# Reshaping an antibody interface on a winged helix-turn-helix domain

The target is a winged helix-turn-helix domain-containing protein from Dysosmobacter, and the binder is an antibody Fv with a heavy and a light chain.

Target sequence: GMTHEVSCNGRKVSLTRLEFDLLLMLASHEGQIFSKEELFRAVWGQNCDDTLKVVANTVSNLRKKLTDCGSFIRTTHGGYTFRGKKENDPE

Starting design, heavy then light: VH: QVQLVESGGGLVKPGGSLRLSCAASGFTFSDTDMSWVRQAPGKGLEWVGRIRSKSDNYTTDYAAPVKGRFTFSRDDSKNTLYLQMSSLKTEDTALYYCTTYEKTKSPISEEIEYWGQGTLVTVSS VL: DIQMTQSPSSLSASVGDRVTITCRASQSIYGGVNWYQQKPGKAPKFLIYAIDILEGGVPSRFRGSGSGTDFTLTISSLQPEDFATYYCQQVDDDTETFGQGTKVEIK

Predicted structure:
């Protein structure tokens, strides 16, 4: 609806539409590295100036809102990728 | 297959200038970000900065110690990265590497990083 | 800029030992931590990116872990070819700061 909610370890987190769409893009393609430009195109649509700042700011805000789960959004040289499972997760 | 070859290093006096080049092959140069990393003799790695691809408007970021003195540029038609150094200091003495990365496409991406062998810059009073 | 403080600066170890190297970031970082191996006279070799993802061809005895400000490289059973200097690097912000390195030497 008007609010986009996700859960992190049982805690509900309210996201903006852009934050939600960005998280969804990353999380639904776990393991794929997306460049900032690729994320901008997928979430904001075609091209504009300052795409890198917009994506980076959105990722930063998203990570802060997700608190513990913010570390699931990983940074690489090539962009961002989602890794939702820690190495010591119980079965 | 990917090759990065740095050149242009040498001996220069403090306050002097020097231009380094990095010749690239084996990948689509215009699509990649390029970085400079330096290593003083017997010391650790130090990030110097990065110049982004054409699609990111060649945006640059510099490490604080070099900001205002070093300028990156690139010539995509020659597959060449440049580092213009001015107002050189003895603490700029280092082996200068150029680096780049690429990512594979698939359901699971891999990131691969490439390094040159470096070119030595000595700034001596 | 985010600073990375690496410890120890050097260590001595024998083949077969478990080796642990740590990096502490000056502020919380989320997932942009790389690890490199460098042997004398050679360019650094990319080992691990995004905290815990091994570069292709890197032996499984290498492992990355950590969160927040504390990140770790572990070598579970040190081999003769592992004697080298190791560097962490953060890539979470617009700068890409290295730790100062950890030299792993033959005991």
């Amino acid at each position: 609806g008007m609010t986009h909610e996700v859960s992190c370890n049982g805690r509900k987190v309210s996201l903006t539409r852009l934050e939600f769409d960005l998280l969804l893009m990353l999380a639904s393609h776990e393991g794929q590295i997306f460049s900032k430009e690729e994320l901008f195109r997928a979430v904001w649509g075609q091209n504009c100036d300052d795409t890198l700042k917009v994506v980076a700011n959105t990722v930063s805000n998203l990570r802060k809102k997700l608190t513990d789960c913010g570390s699931f959004i990983r940074t690489t040289h090539g962009g961002y990728t989602f890794r939702g499972k820690k190495e010591n997760d119980p079965e | 297959q990917v090759q990065l070859v740095e050149s242009g290093g040498g001996l220069v006096k403090p306050g002097g200038s020097l231009r380094l080049s990095c010749a690239a092959s084996g990948f689509t140069f215009s699509d990649t970000d390029m970085s400079w990393v330096r290593q003083a003799p017997g010391k650790g790695l130090e990030w110097v900065g990065r110049i982004r691809s054409k699609s990111d408007n060649y945006t640059t970021d510099y490490a604080a110690p070099v900001k205002g003195r070093f300028t990156f540029s690139r010539d995509d038609s020659k597959n060449t990265l440049y580092l213009q150094m001015s107002s050189l200091k003895t603490e700029d003495t280092a082996l200068y590497y150029c680096t780049t990365y690429e990512k594979t496409k698939s359901p699971i991406s891999e990131e691969i990083e490439y390094w040159g062998q470096g070119t030595l810059v000595t700034v001596s009073s | 800029d985010i600073q990375m403080t690496q410890s120890p600066s050097s260590l001595s170890a024998s083949v077969g030992d478990r080796v642990t190297i740590t990096c502490r970031a000056s502020q919380s970082i989320y997932g942009g931590v790389n690890w490199y191996q460098q042997k004398p006279g050679k360019a650094p070799k990319f080992l691990i990116y995004a905290i815990d993802i091994l570069e292709g061809g890197v032996p499984s005895r290498f492992r990355g872990s950590g969160s927040g400000t504390d990140f770790t490289l572990t070598i579970s059973s040190l081999q003769p070819e592992d004697f080298a200097t190791y560097y962490c690097q953060q890539v979470d912000d617009d700068t890409e700061t290295f730790g100062q390195g950890t030299k792993v030497e033959i005991k």

Everything below, structures and outcomes alike, is computed; nothing has been measured. Residues are numbered sequentially along each chain.

## Heavy Thr32Val/Lys103Val

One would expect the mutant with both changes to bind the target more tightly than the starting design, so it becomes the reference. Thr32, in CDR-H1, has no steady target contact, and neither does Val32. In CDR-H3, Lys103 lies against the target's Ile33, hydrogen-bonds to its backbone and forms a salt bridge with the target's Glu38. Val103 keeps only the contact with Ile33, while heavy Lys105 takes over both polar links. A plausible reading is that valine suits greasy Ile33 while the nearby lysine still serves Glu38. The two changes came together, so neither can claim the gain.

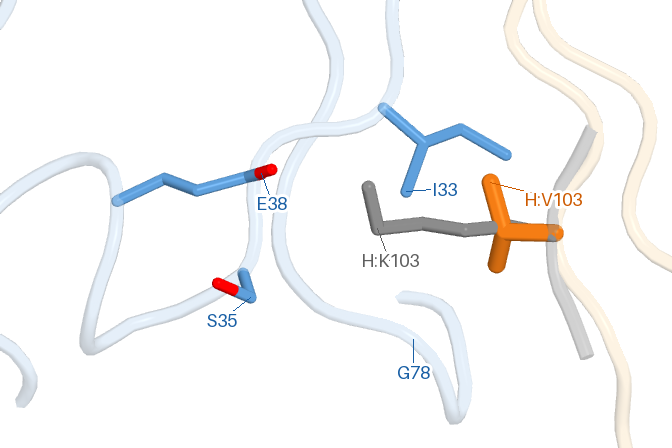
Close-up of heavy Lys103Val, with the old side chain gray, the new one orange, and the target's Ile33, Ser35, Glu38 and Gly78 blue. Here and below, any dashes link polar atoms that lie close in one sampled model; some don't hold up in repeat predictions, and the text doesn't count them.

## Heavy Tyr101Arg

In the Tyr101Arg mutant, predicted affinity drops far below that of the reference, which stays in place. Tyr101, in CDR-H3, rests its ring against the target's His77 and Gly78. Arg101 still touches His77 but loses Gly78, and light Tyr30 lets go of the target's Ser71. The likely cause is that a flexible, charged chain replaces a flat aromatic ring that had covered both residues.

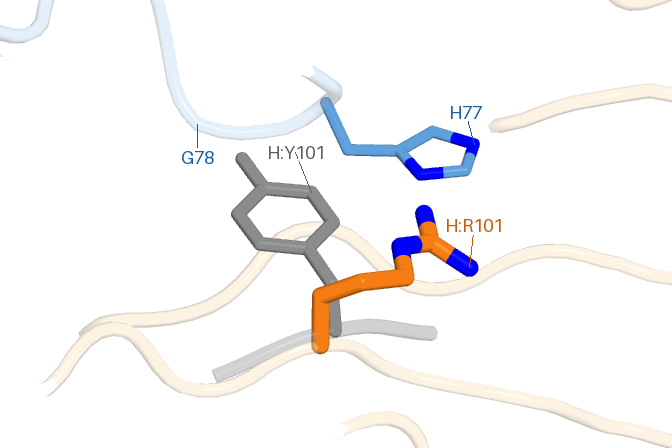
Close-up of heavy Tyr101Arg with the target's His77 and Gly78.

## Heavy Ser109Thr/Light Gly31Asp

Against the reference, this pair of changes is predicted to leave a much poorer binder, and it is not kept. In CDR-H3, Ser109 pairs backbone to backbone with the target's Gly31, and its side chain hydrogen-bonds to Gln32 and to the backbone of Ile33. Thr109 touches the same three residues but bonds only to the backbone of Gly31. In CDR-L1, Gly31 pairs through its backbone with the target's Thr75; Asp31 instead forms salt bridges with Arg63 and Arg74 and hydrogen bonds with Thr75. The new contacts look favorable, so they don't explain the fall. Contacts from heavy Asp56 to Leu52 and from light Ala50 and Ile51 to Arg74 also vanish, and the two changes cannot be separated.

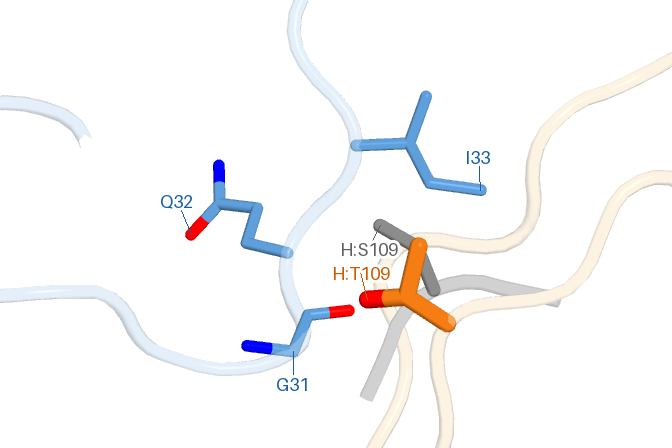
Close-up of heavy Ser109Thr with the target's Gly31, Gln32 and Ile33.

## Light Ala50Tyr

One would expect the Ala50Tyr mutant to bind the target more weakly than the reference, which therefore stands. Ala50, in CDR-L2, sits against the target's Arg74 and hydrogen-bonds to it through its own backbone. Tyr50 keeps that bond and reaches further, touching Ile33, Thr76 and His77 and bonding to the backbone of His77. Yet both Tyr50 and its neighbor Ile51 lose their packing against Arg74. Perhaps the large ring disturbs a close fit that the small alanine allows.

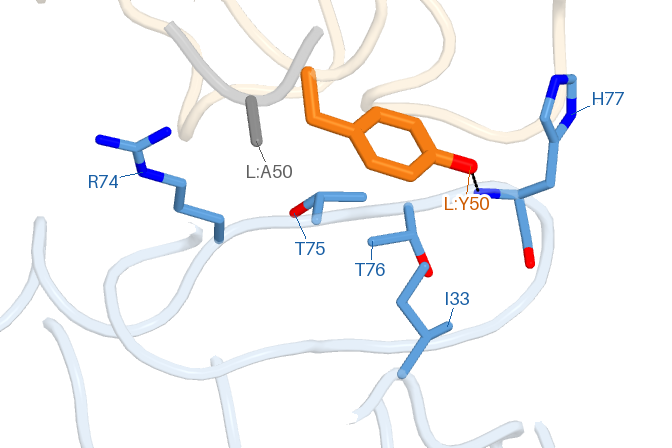
Close-up of light Ala50Tyr with the target's Ile33, Arg74, Thr75, Thr76 and His77.

## Heavy Tyr101His

With Tyr101His, predicted affinity decreases relative to the reference, and the change is dropped. His101 still lies against the target's His77 and even gains a hydrogen bond to its backbone, but it no longer reaches Gly78. Light Tyr30 again loses Ser71, while light Val91 picks up Thr76. Histidine is aromatic like tyrosine but smaller, so lost reach is a reasonable suspect, and the missing Gly78 contact is shared with Tyr101Arg.

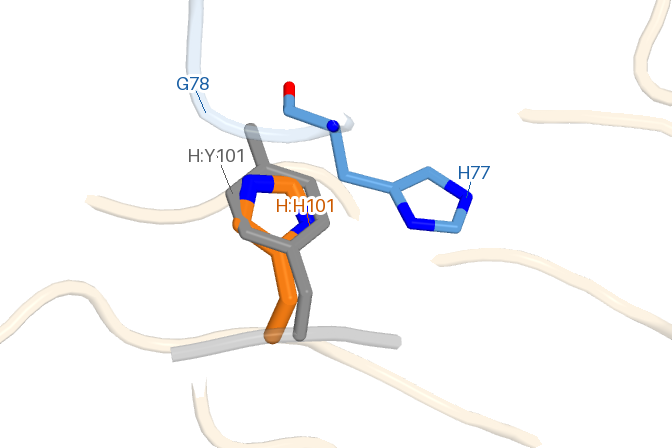
Close-up of heavy Tyr101His with the target's His77 and Gly78.

## Light Ala50Leu

The Ala50Leu mutant is predicted to be a poorer binder than the reference, so alanine remains. Leu50 gives up both the backbone hydrogen bond to the target's Arg74 and the packing against it, settling on Thr76 and Thr81 instead. Light Tyr49 loses Thr76 and Ile51 loses Arg74, although light Tyr30 and Gly32 gain backbone pairing with Thr75. As with tyrosine, added bulk at this spot seems to come at the expense of the contacts around Arg74.

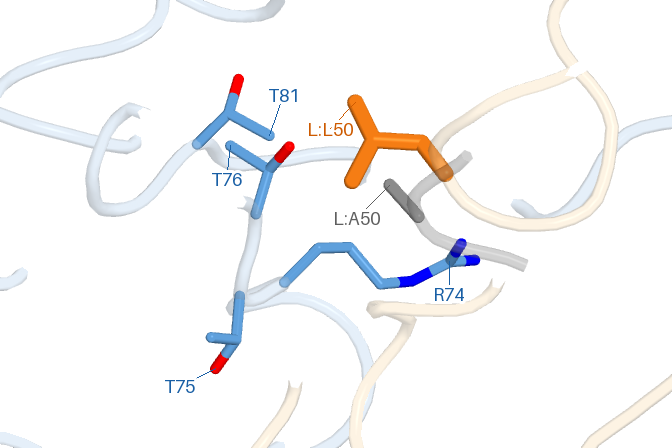
Close-up of light Ala50Leu with the target's Arg74, Thr75, Thr76 and Thr81.

## Light Asp52Leu

One would expect Asp52Leu to bind the target far more weakly than the reference, which is retained. Asp52, in CDR-L2, forms a salt bridge with the target's Arg74. Leu52 can only lie against that arginine, and light Ile51 and Tyr30 lose their contacts with Arg74 and Ser71. The simplest inference is that a greasy side chain leaves the arginine's charge without a polar partner.

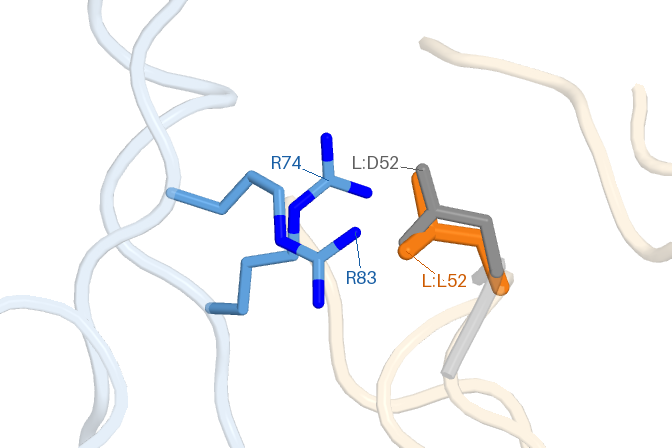
Close-up of light Asp52Leu with the target's Arg74 and Arg83.

## Heavy Glu111Thr

For the Glu111Thr mutant, predicted affinity is lower than the reference's, and glutamate stays. Glu111, in CDR-H3, hydrogen-bonds to the target's Thr76 and to the backbone of His77 and Gly78, and it also lies against Thr76 and His77. Thr111 does none of this, making only a marginal contact with Ile33. Its side chain is polar but shorter and uncharged, so it probably cannot reach the same partners.

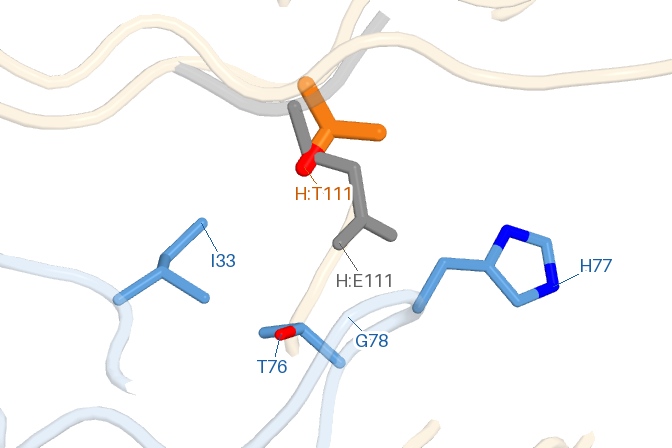
Close-up of heavy Glu111Thr with the target's Ile33, Thr76, His77 and Gly78.

## Heavy Glu111Phe

Against the reference, Glu111Phe is predicted to give a much poorer binder, and it is rejected. Phe111 does find surface to cover, lying against the target's Ile33 and His77, but every hydrogen bond made by Glu111 is gone. Heavy Tyr101 also loses Gly78. Phenylalanine's side chain cannot hydrogen-bond as glutamate's does, and the extra greasy contact apparently doesn't compensate.

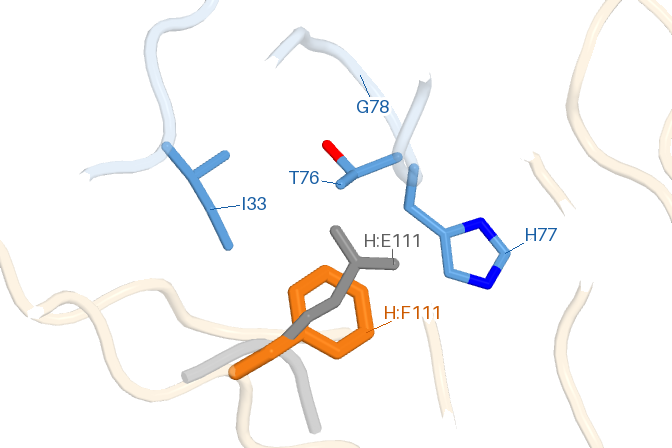
Close-up of heavy Glu111Phe with the target's Ile33, Thr76, His77 and Gly78.

## Heavy Ile108Tyr/Light Asp52Tyr

One would expect this double mutant to bind the target far more weakly than the reference, which holds. In CDR-H3, Ile108 rests on the target's Gly31, and Tyr108 does the same. Light Tyr52 trades the salt bridge with Arg74 for a broad spread over Arg74, Arg83, Glu87 and Asn88, plus a hydrogen bond to the backbone of Lys85. Light Ala50 and Ile51 both lose their packing against Arg74. More contact does not mean a better prediction here, and the two changes cannot be judged separately.

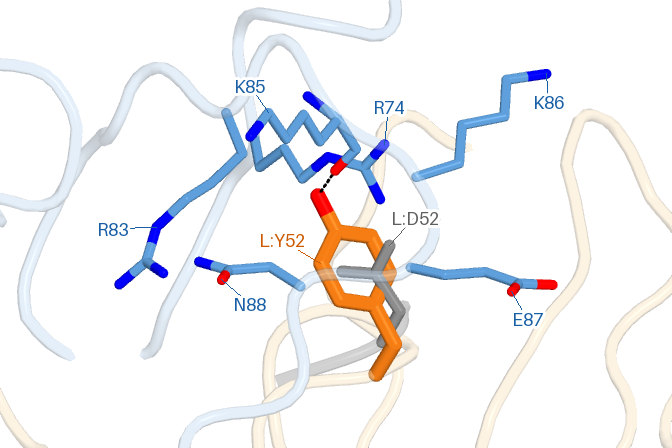
Close-up of light Asp52Tyr with the target's Arg74, Arg83, Lys85, Lys86, Glu87 and Asn88.

## Light Asp52Thr

With Asp52Thr, predicted affinity increases relative to the reference, and the mutant takes its place, now carrying Thr52 along with heavy Val32 and Val103. Thr52 replaces the salt bridge to the target's Arg74 with a hydrogen bond. Elsewhere, heavy Asp56 gains a salt bridge with Lys36, while light Ile51 loses Arg74. It seems that Arg74 needs a polar partner but not a charged one. Why threonine should surpass aspartate is not clear from the contacts.

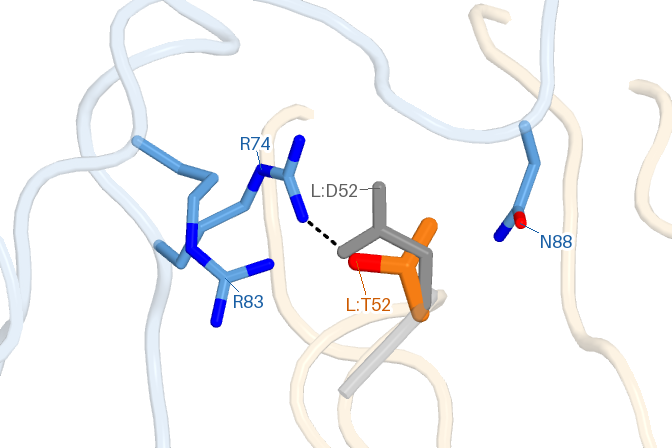
Close-up of light Asp52Thr with the target's Arg74, Arg83 and Asn88.

## Heavy Glu111Tyr/Light Ala50Tyr

Against the new reference, this pair is predicted to make a much poorer binder, and neither change is carried forward. Tyr111 keeps a hydrogen bond and packing with the target's His77 but loses Thr76 and the backbone bonds to His77 and Gly78. Light Tyr50 lies against Arg74 and Thr76 without alanine's backbone bond to Arg74. Heavy Pro107 and Ser109 lose Gln32, and light Gly31 loses Thr75. Ala50Tyr alone was already predicted to weaken binding, but the share owed to Tyr111 remains unknown.

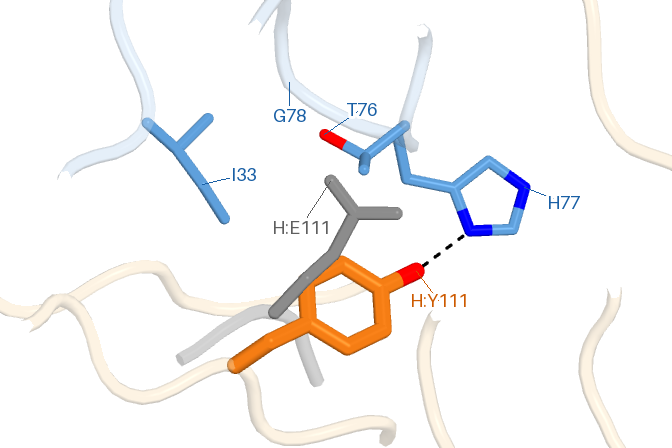
Close-up of heavy Glu111Tyr with the target's Ile33, Thr76, His77 and Gly78.

## Light Thr95His

One would expect the Thr95His mutant to bind more tightly than the reference, and it becomes the new one. Position 95 lies in CDR-L3, and neither threonine nor histidine there makes a steady contact with the target. What shifts is nearby: light Ile51 packs against the target's Arg74 again, and light Asp92 hydrogen-bonds to Thr75. Any benefit is therefore indirect, and the contacts do not show how histidine brings it about.

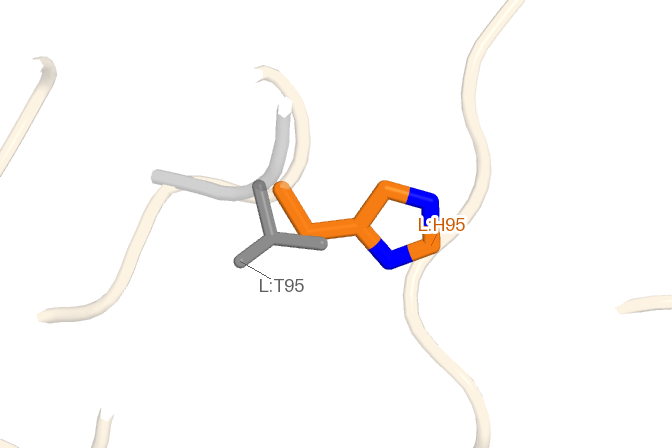
Close-up of light Thr95His, where no target residue is close enough to be drawn.

## Light Gly32Glu

For Gly32Glu, predicted affinity falls far below the reference's, and glycine stays. Gly32, in CDR-L1, just grazes the target's Thr75. The mutant's modelled interface is too uncertain to read, so no contact can be blamed. Glutamate is much larger than glycine, and crowding is one possibility, but no more than that.

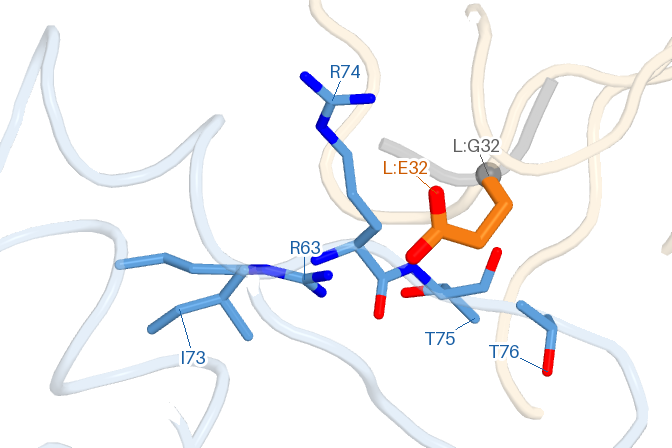
Close-up of light Gly32Glu, laid onto the earlier design's pose, with the target's Arg63, Ile73, Arg74, Thr75 and Thr76.

## Heavy Ile108Arg

Ile108Arg is predicted to leave the binder essentially unchanged, and the reference keeps its isoleucine. Arg108 loses the contact with the target's Gly31 and finds no steady replacement, while heavy Ser109 loses its backbone pairing with the same glycine. That this costs so little suggests that Ile108's side chain contributes little.

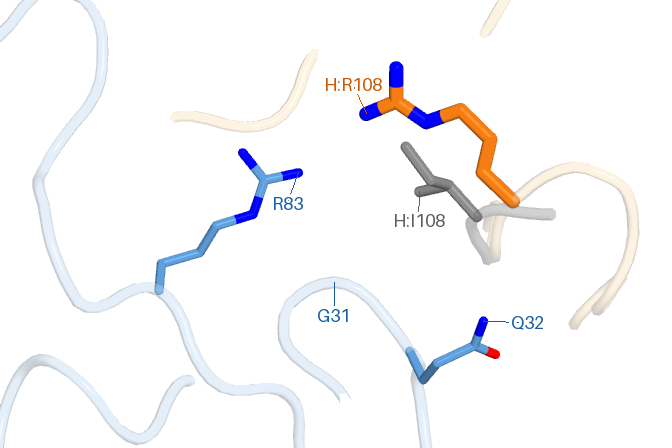
Close-up of heavy Ile108Arg with the target's Gly31, Gln32 and Arg83.

## Light Tyr30Phe

One would expect the Tyr30Phe mutant to bind about as tightly as the reference, which is left as it is. In CDR-L1, both rings lie against the target's Arg63, Gly70 and Ser71. The only difference is tyrosine's hydroxyl, which makes no hydrogen bond to the target, so the aromatic ring itself probably does the work.

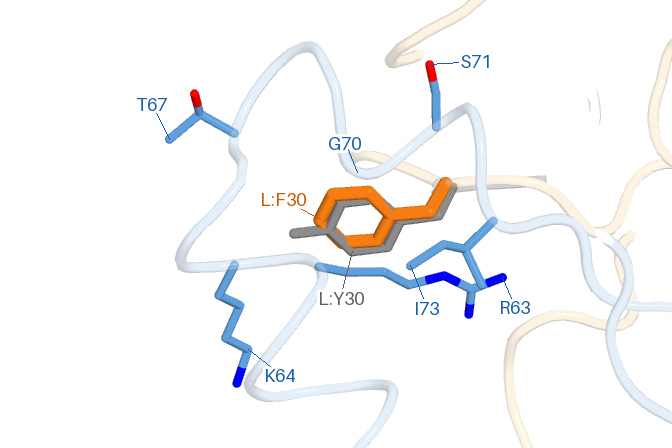
Close-up of light Tyr30Phe with the target's Arg63, Lys64, Thr67, Gly70, Ser71 and Ile73.

## Light Thr52Ser

With Thr52Ser, predicted affinity roughly matches the reference's, and threonine stays. Ser52 keeps the hydrogen bond to the target's Arg74. Serine lacks threonine's methyl group, which therefore seems to matter little.

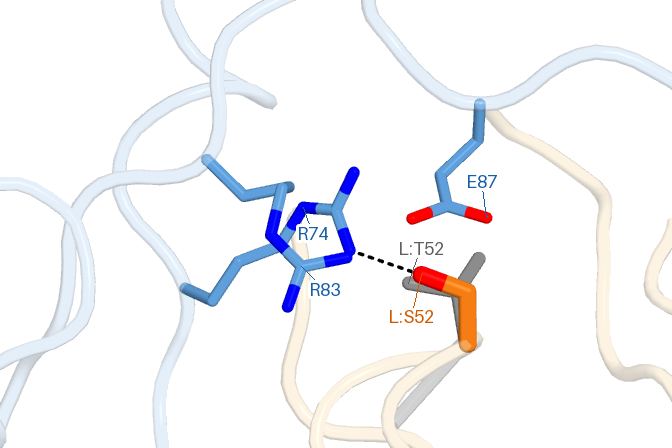
Close-up of light Thr52Ser with the target's Arg74, Arg83 and Glu87.

## The final design

The best design overall carries heavy Thr32Val and Lys103Val with light Asp52Thr and Thr95His. It is predicted to bind far more tightly than the starting design.

Final design, heavy then light: VH: QVQLVESGGGLVKPGGSLRLSCAASGFTFSDVDMSWVRQAPGKGLEWVGRIRSKSDNYTTDYAAPVKGRFTFSRDDSKNTLYLQMSSLKTEDTALYYCTTYEVTKSPISEEIEYWGQGTLVTVSS VL: DIQMTQSPSSLSASVGDRVTITCRASQSIYGGVNWYQQKPGKAPKFLIYAITILEGGVPSRFRGSGSGTDFTLTISSLQPEDFATYYCQQVDDDHETFGQGTKVEIK

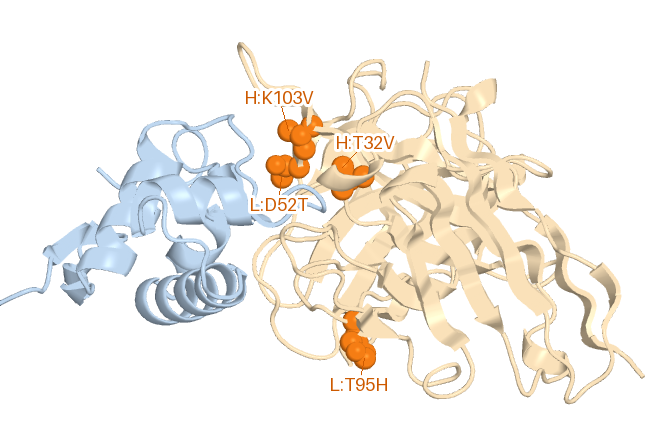
The whole final complex, with the target pale blue, the binder pale orange, and the side chains that differ from the start shown as orange spheres.

## What this target wants from a binder

The predictions favor a heavy chain that reads the target's His77 and Gly78 with two distinct side chains. Position 101 wants a tyrosine, since arginine and histidine both fall short. Position 111 wants glutamate, whose hydrogen bonds neither threonine nor phenylalanine replaces; tyrosine was tried only alongside another change. Near Ile33 and Glu38, a greasy residue at 103 with a lysine at 105 fits the better prediction, though Val103 was never tested apart from Val32. Position 108 tolerates arginine, so it looks like a minor contributor.

On the light chain, Arg74 is the center of attention. Position 52 favors a small polar side chain: threonine and serine do about equally well, aspartate less so, and leucine badly. Position 50 should stay small, because leucine and tyrosine both weaken the prediction. Position 30 needs an aromatic ring, with or without a hydroxyl, if tyrosine and phenylalanine are a guide. Glycine is best left at position 32, and perhaps at 31, where aspartate was tried only in a pair.

The main thing to avoid is chasing contact for its own sake. Several larger side chains touched more of the target yet were predicted to bind less well, while a change at light position 95, which touches nothing, was predicted to help.